The binder covered a mixed surface on PTS glucose transporter subunit IIA from Holdemanella: a few strands bordered by loops and helical segments, with methionines and leucines lying among polar and acidic side chains. The binder was a nanobody (VHH), and each candidate was made from, and compared with, the best design so far, called the template. However plausible they seem, the structures and binding effects described here were computed, not measured.

Target sequence: MFNFLKKKKSDKKILVSYAKGKFIPITAVPDPIFSEKMMGDGVAILIAGDTIYAPCDAKVAMVATTYHAVGLNLVDGTELLIHIGLETVNLNGKGFTPLVKANDEIKKGEPIMKIDLNVMKENNLELYTPLVVLNQDSHPFKDIHKQDDIEVGDELIQFN

Starting nanobody: QVQLQESGGGLVQAGGSLRLSCAASGSVTSFNLMDWDRQAPGKQRELVATIKDDGKTYYADSVKGRFTISRDNAKNTVYLQMNSLKPEDTAVYYCNALEYSGGGPLGYYWGQGTQVTVSS

In silico complex, binder last:
Amino acid sequence: MFNFLKKKKSDKKILVSYAKGKFIPITAVPDPIFSEKMMGDGVAILIAGDTIYAPCDAKVAMVATTYHAVGLNLVDGTELLIHIGLETVNLNGKGFTPLVKANDEIKKGEPIMKIDLNVMKENNLELYTPLVVLNQDSHPFKDIHKQDDIEVGDELIQFN
Amino acid sequence: QVQLQESGGGLVQAGGSLRLSCAASGSVTSFNLMDWDRQAPGKQRELVATIKDDGKTYYADSVKGRFTISRDNAKNTVYLQMNSLKPEDTAVYYCNALEYSGGGPLGYYWGQGTQVTVSS
């Protein structure tokens, strides 16, 4: 079997929602590193649930040592960063339980991080959670979300 | 394994200058993005400046024209030149960096911070 066959019924890759909550355009995240797209273009969710899920099949590139960020590599070379909440680095890992580690192969919809929402509430932390395409110049995409109240698995991003 | 260490903070009079440095210790491939944040007592942490590996920069409005971010890629070091300092610039300054190669993100790091105090 030749592995060069890339064409299928649909060649367009879709990322599904990694969280339950409210859809937030990346430009509306109250942190300029995201809203000015310094890390890249993307979307965000204001999280209402306690679990982050894989938005696609991926390899885990890294989990931050304070667990507030996860990097994912897709087979087509797309590079993603999910940054969980804003200023959550200050928790030094408190309130996060990673369910994956670097180099794990993960499937769309697989849980990757548990969040203790009581810890977040007690610390008055905003759970604006960007998903950024770090190499967007090589992997252009469009926002395809259909509603602002987001469930896990709802379609968010379609690559060109 | 990789740690960022800030230095160059201290006490300075209003109108003065400081230069902050942030150097990586450990084995590092390269940083795609390096930035400076700050946090004043009782306030939220805010982005001050950022610099990409291609030299593109961003500055918060509160520091534009007074602060300059620069980097030395050979040393994996980022600098913040802070001129015309004001009491409002008093904060702990943190550096952050995304380690990234053509094969994807390798790590996301931050430092312990350095105190900057601007007296009137």
């Amino acid at each position: 079997m030749f592995n060069f066959l890339k064409k299928k019924k649909s060649d367009k890759k879709i990322l599904v929602s990694y969280a339950k909550g409210k859809f937030i355009p990346i430009t509306a995240v109250p942190d300029p590193i995201f809203s000015e797209k310094m890390m890249g273009d993307g979307v965000a969710i204001l999280i209402a649930g306690d679990t982050i899920y894989a938005p696609c099949d991926a390899k885990v590139a890294m989990v931050a040592t304070t667990y507030h960020a996860v990097g994912l590599n897709l087979v087509d070379g797309t590079e993603l960063l999910i940054h969980i909440g804003l200023e959550t680095v200050n928790l030094n890992g408190k309130g996060f339980t990673p369910l994956v580690k670097a180099n794990d192969e993960i499937k769309k919809g697989e849980p990757i991080m548990k969040i203790d929402l009581n810890v977040m509430k007690e610390n008055n932390l905003e759970l604006y959670t960007p998903l950024v395409v770090l190499n967007q110049d090589s992997h252009p995409f469009k926002d395809i979300h259909k509603q602002d109240d987001i469930e896990v698995g709802d379609e968010l991003i379609q690559f060109n | 394994q990789v740690q960022l260490q800030e230095s160059g903070g201290g006490l300075v009079q209003a109108g003065g200058s400081l230069r902050l440095s942030c150097a990586a210790s450990g084995s590092v491939t390269s940083f795609n993005l390096m930035d400076w944040d700050r946090q004043a007592p009782g306030k939220q942490r805010e982005l001050v400046a950022t610099i990409k590996d291609d030299g593109k920069t961003y500055y918060a409005d509160s520091v534009k024209g007074r602060f300059t971010i620069s980097r030395d890629n050979a040393k994996n070091t980022v600098y913040l030149q802070m001129n015309s300092l004001k009491p409002e610039d008093t904060a702990v300054y943190y550096c952050n960096a995304l380690e990234y190669s053509g094969g994807g993100p390798l790590g996301y790091y931050w430092g312990q911070g350095t105190q900057v105090t601007v007296s009137s």

Residues are numbered sequentially along each chain, not by an antibody scheme. At the start, the nanobody's first two binding loops, CDR1 and CDR2, gathered around target M38. CDR3 reached across to target N73, E79 and L134, while framework residues met target P32, I33, E87 and V89.

The first candidate carried L33Y in CDR1, where leucine had rested on target M38 and M39. The variant was predicted to bind the target about as well as the template, which was kept. Tyrosine held on to target M39 and exchanged M38 for I33, perhaps an even trade of nonpolar contacts.

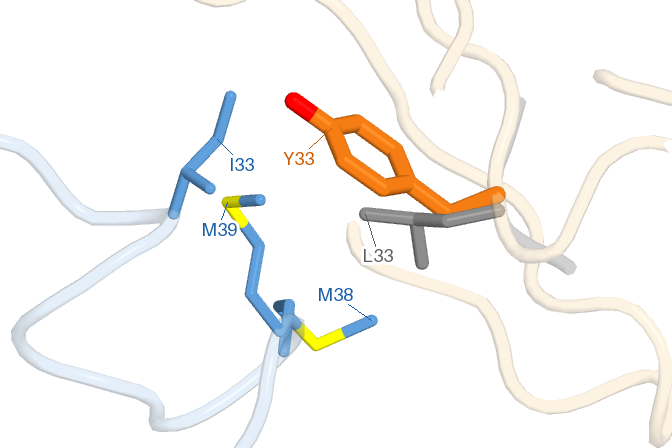
L33Y is shown with the old side chain in gray, the new one in orange, and target I33, M38 and M39 in blue. Dashes in these pictures mark polar contacts in a single prediction; the text goes by what most predictions agree on, which may be fewer bonds.

The next combined D35E in CDR1 with Y100A in CDR3. D35 had only grazed target I33, whereas Y100 had hydrogen-bonded to target E79 and lain against E79 and L134. Predicted binding was impaired, and the pair was dropped. No reliable pose emerged, so there were no new contacts to read. Removing the tyrosine ring was a plausible cause, but the longer acid at position 35 could also have contributed.

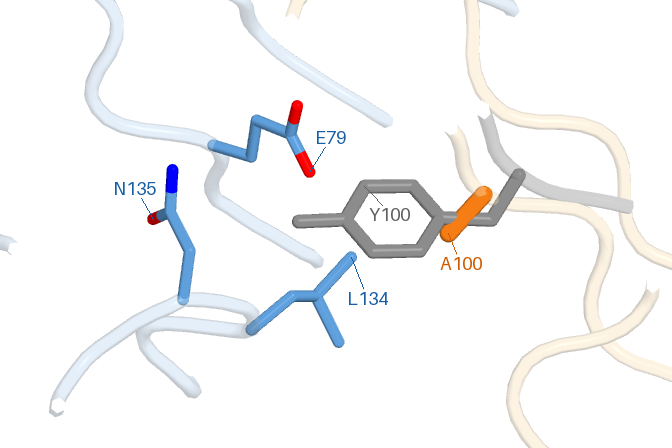
Y100A is shown with target E79, L134 and N135.

L106I altered a CDR3 leucine that just brushed target M62. Predicted affinity stayed level, and the template stood. Isoleucine touched M62 just as lightly, while binder P105 and Y108 lost contact with target A61 and H68, respectively. Moving a branch apparently offered no extra reach.

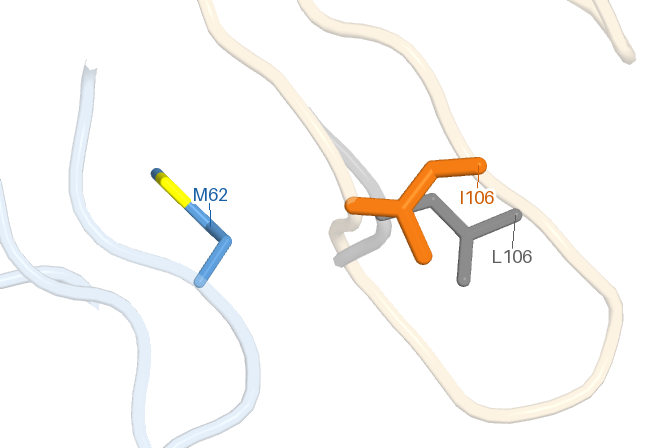
L106I is shown beside target M62.

L106W replaced the same leucine at the edge of target M62. This variant was predicted to bind more avidly than the template and took its place. Tryptophan lay across target A61, M62, G71, E79, L80, L81 and L134 and hydrogen-bonded to N73. Its broad ring system, which carries an NH donor, probably suited a patch of strands that neither leucine nor isoleucine could cover. That seemed to outweigh the loss of binder G103's bond to target N73 and binder P105's contacts with target A61 and L134.

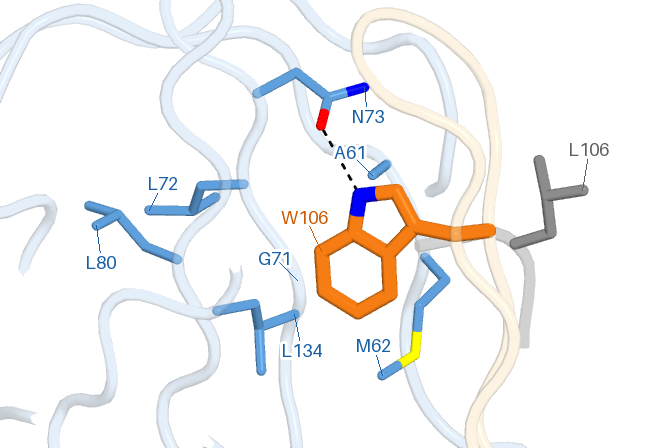
L106W is shown among target A61, M62, G71, L72, N73, L80 and L134.

Next door, P105W replaced a proline that now had no lasting contact with the target. In the prediction, binding was impaired, so proline stayed. The tryptophan found no steady partner either, and binder D37 came close to target E87. The bulky ring may have shifted the pose enough to bring these two negative charges together.

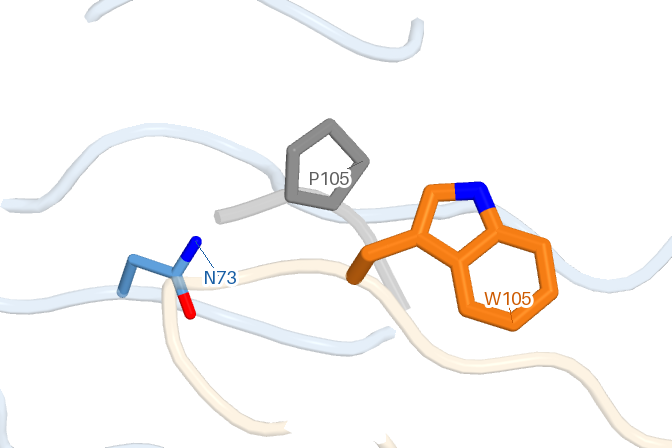
P105W is shown near target N73.

Another candidate paired L33F with S101G in CDR3. L33 had been resting on target M38, and S101 had skimmed target E79. The result was a gain in predicted affinity, and both replacements were carried forward. Phenylalanine covered target M38 and M39, and the G101 backbone hydrogen-bonded to target E79. Binder G103 regained its bond to target N73 and binder W106 formed a backbone-to-backbone bond with target A61, though binder L47 left target P32. Aromatic rings sit well against methionine, and glycine may have let CDR3 settle closer, but this candidate could not separate the two effects.

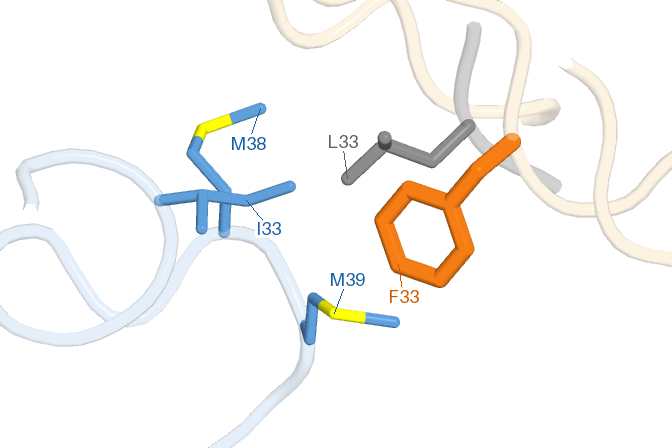
L33F is shown with target I33, M38 and M39.

Y108D replaced a CDR3 tyrosine that by now leaned on target M62. The variant was expected to bind more avidly than the template and succeeded it. Aspartate kept the M62 contact, while in the framework Q44 met target N90 and W110 left target V89. A smaller side chain may have let the nanobody reseat itself, although the contacts gave no clear explanation.

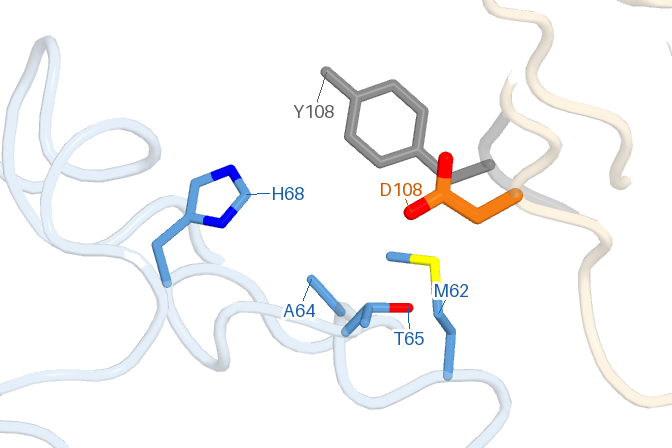
Y108D is shown with target M62, A64, T65 and H68.

T29S changed a CDR1 threonine with no regular partner on the target. Modelled binding was unchanged, and threonine was retained. Serine made no steady contact either, so the missing methyl group presumably mattered little.

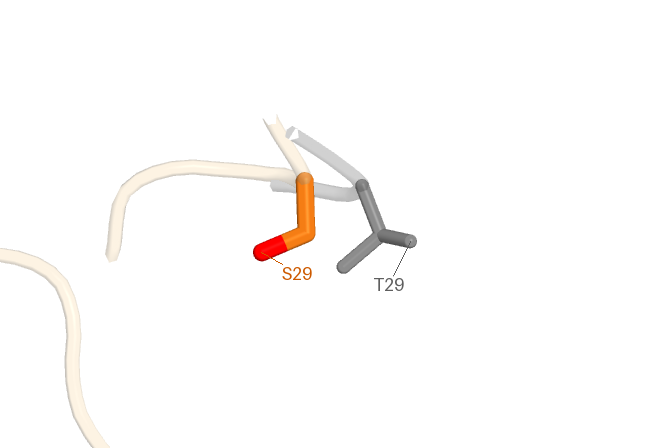
T29S is shown with no target residue near enough to draw.

F33M and P105I came together. F33 had covered target M38 and M39, and P105 had lightly touched target A61 and N103. Predicted affinity was on a par with the template's, and neither was adopted. M33 contacted only target M39, I105 reached target A102 and N103, and binder K52 settled against target M38, hydrogen-bonding to its backbone. These additions may have offset the contact that position 33 gave up.

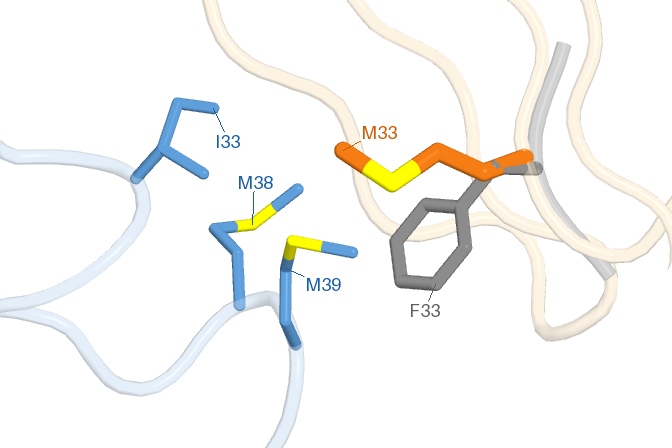
F33M is shown beside target I33, M38 and M39.

In CDR2, K56R replaced a lysine lying against target M38. The variant was expected to bind about as well as the template, so lysine remained. Arginine made the same contact, probably because both side chains offer methionine a similar hydrocarbon stem.

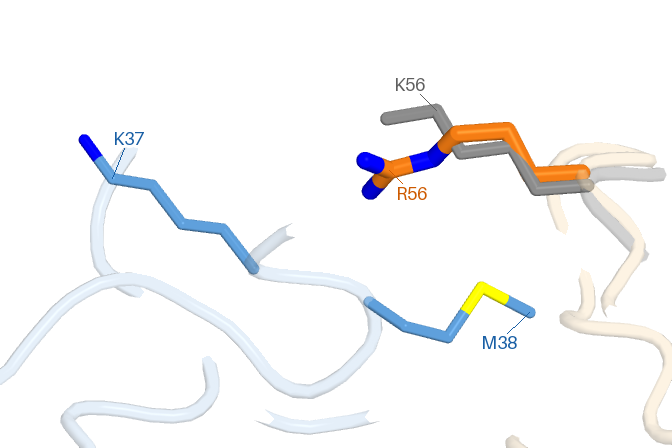
K56R is shown with target K37 and M38.

K56F was then combined with Y100D, replacing residues that touched target M38 and L134, respectively. Predicted binding was severely impaired, and the candidate was set aside. F56 still met target M38, but D100 sat against target E79, and the backbone bond from binder G101 to that glutamate disappeared. Repulsion between the two acids seemed the likeliest cause, though K56F was never tested alone.

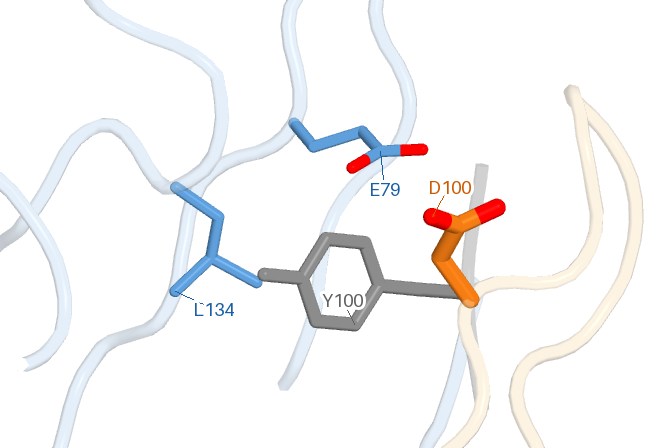
Y100D is shown with target E79 and L134.

Y100W and W106Y swapped two aromatic residues of CDR3. Y100 had touched target L134, while W106 had spanned the strands and hydrogen-bonded to target A61 and N73. The swap brought a large loss of predicted affinity and was discarded. The variant could not be placed confidently on the target. Tyrosine may have been too small to stand in at 106, tryptophan too bulky at 100, or both.

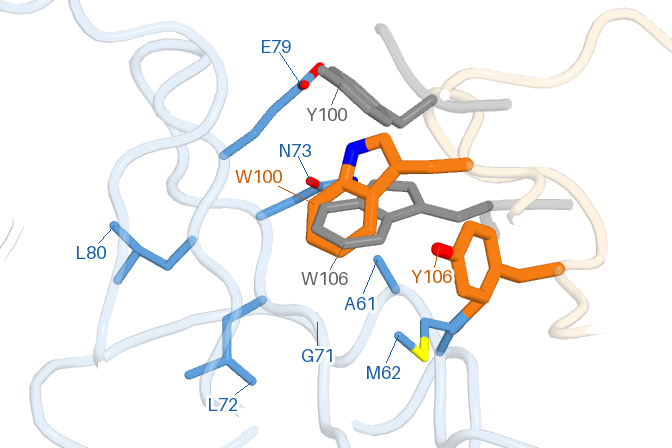
W106Y and Y100W are shown with target A61, M62, G71, L72, N73, E79 and L80.

The following candidate joined S30I, at a CDR1 position with no stable target contact, to T50A in CDR2, where threonine had pressed on target M38. It was predicted to bind more avidly than the template, and both replacements were kept. I30 made no steady contact, and A50 still touched target M38. The new interactions lay elsewhere: binder L98 met target M62, binder D108 hydrogen-bonded to the backbone of target T65, and binder W110 returned to target V89. This suggested a small adjustment of the whole interface, which could not be assigned to either replacement.

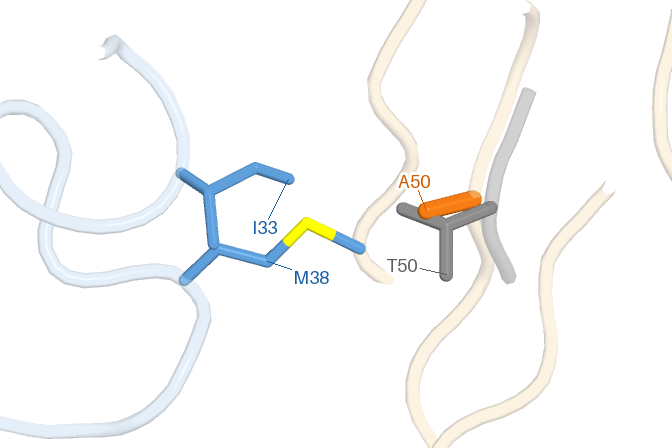
T50A is shown with target I33 and M38.

F33L restored the original leucine where phenylalanine had covered target M38 and M39. Computed binding was impaired, so phenylalanine stayed. Leucine reached only M39, and both the contact of binder L98 with target M62 and the bond from binder D108 to target T65 vanished. This single reversion supported a contribution from F33 itself, perhaps in steadying the pose. Losing M38 was probably not the whole story, since tyrosine and methionine had also given it up in candidates that held level.

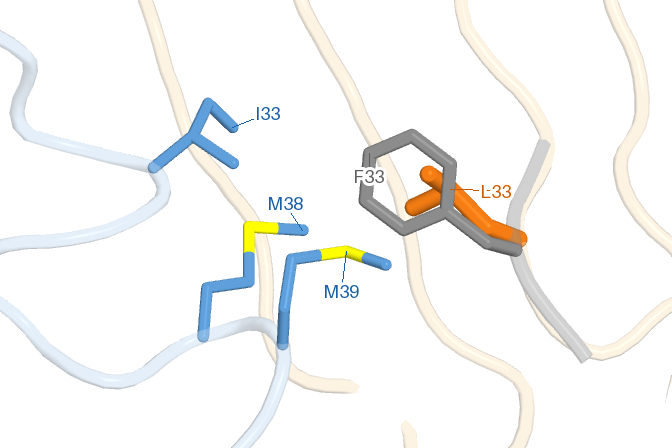
F33L is shown against target I33, M38 and M39.

L98Y replaced the CDR3 leucine resting on target M62. Predicted affinity fell sharply, and the template was retained. Tyrosine made no lasting target contact. Binder Q44 left target N90, binder R45 traded its backbone bond to N90 for another hydrogen bond to that residue, and binder A50 left target M38. Meanwhile, binder F33 and Y100 picked up target I33 and M39, respectively. The larger, more polar ring probably fitted poorly in the leucine's space and disturbed the pose.

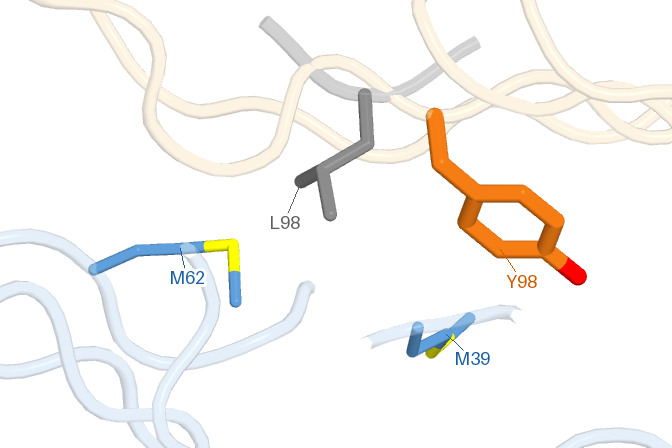
L98Y is shown with target M39 and M62.

Y58V in CDR2 was tried with D108R. Y58 had covered target P32, I33 and M38, and D108 had touched target M62 while bonding to T65. The variant was predicted to bind far less avidly than the template and was not kept. Valine no longer reached target I33, arginine kept M62 but lost the T65 bond, and binder L98 left M62, although binder K56 gained target M38. Both the smaller nonpolar surface and the loss of a short hydrogen-bond acceptor could have been costly.

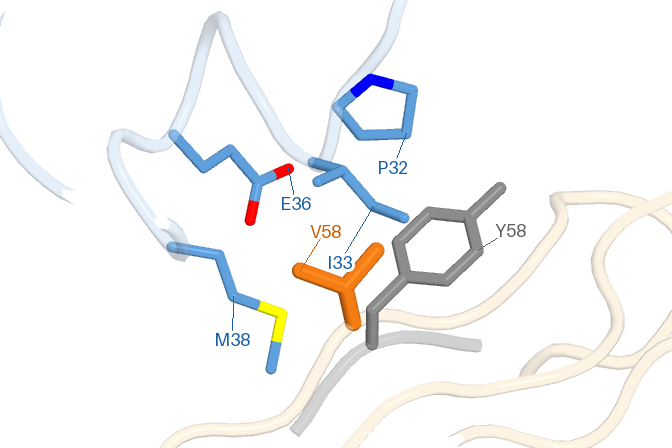
Y58V is shown with target P32, I33, E36 and M38.

K52Y, at a CDR2 lysine that grazed target M38 and M39, was paired with D108G, which removed the side chain contacting target M62 and T65. Binding was predicted to be greatly impaired, and the template stood. With no trustworthy pose, the cause remained open: tyrosine might have crowded the methionines, or glycine might have loosened CDR3.

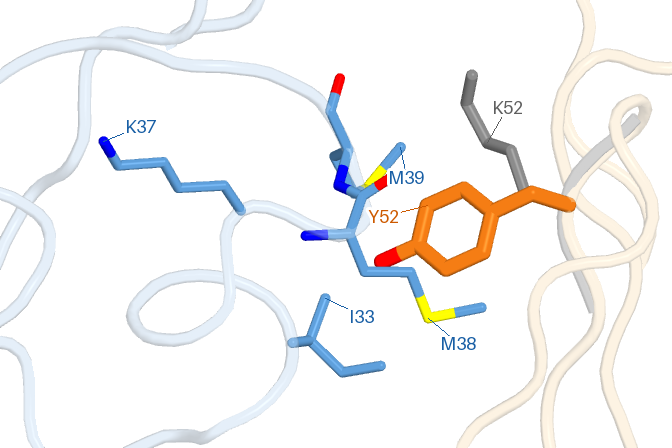
K52Y is shown with target I33, K37, M38 and M39, with the variant laid onto the template's pose.

P105M replaced the proline in glancing contact with target A61 and N103. Predicted affinity was about equal, and proline was retained. Methionine lay against target A102 and N103, as isoleucine had, while binder F33 gained target I33 and binder A50 lost target M38. Extra contact at this edge apparently added little.

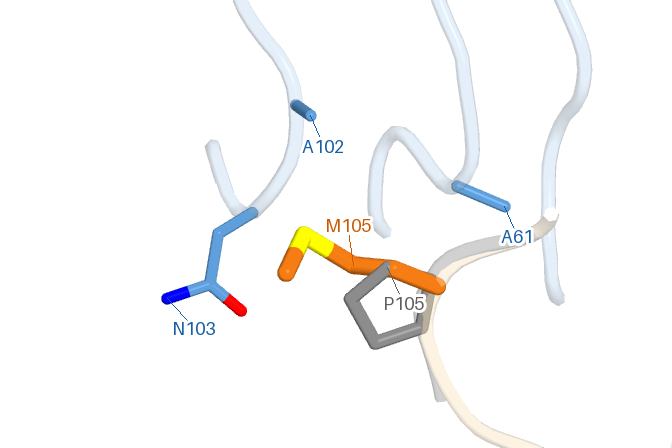
P105M is shown with target A61, A102 and N103.

The best design overall was the template established by S30I and T50A, which also carried L33F, S101G, L106W and Y108D. It was predicted to bind far better than the starting nanobody, and its interface was modelled with confidence.

Final nanobody: QVQLQESGGGLVQAGGSLRLSCAASGSVTIFNFMDWDRQAPGKQRELVAAIKDDGKTYYADSVKGRFTISRDNAKNTVYLQMNSLKPEDTAVYYCNALEYGGGGPWGDYWGQGTQVTVSS

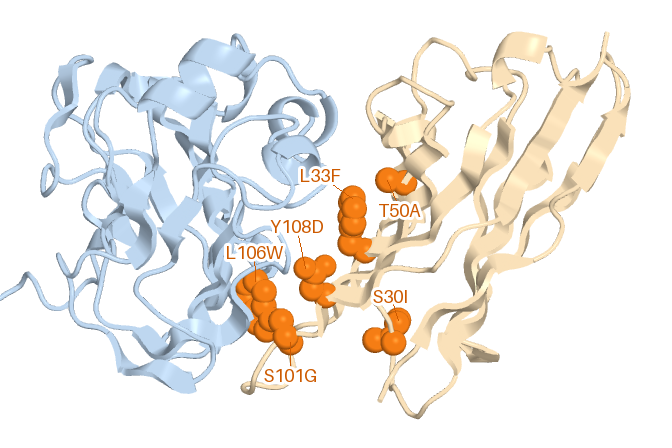
The whole final complex is shown with the target in pale blue, the binder in pale orange, and side chains that differ from the start as orange spheres.

The predictions favored a binder with tryptophan at 106, covering the target's strands and hydrogen-bonding to N73. Around it, they favored leucine at 98 against target M62, aspartate at 108 by the target T65 backbone, and tyrosine at 100 against target L134, though that tyrosine was only replaced in paired changes. Glycines at 101, 103 and 104 supplied backbone bonds to target E79 and N73. Over target P32, I33, M38 and M39, the preferred arrangement had phenylalanine at binder position 33 and, on evidence from pairs, tyrosine at 58 and alanine at 50. The tested changes at binder 29 and 105, and arginine at 56, offered no predicted benefit. The predictions argued against tyrosine at 98 and tryptophan at 105 and, with less certainty about the individual cause, against an acid facing target E79, swapping the aromatics at 100 and 106, or giving up aspartate at 108 for arginine or glycine.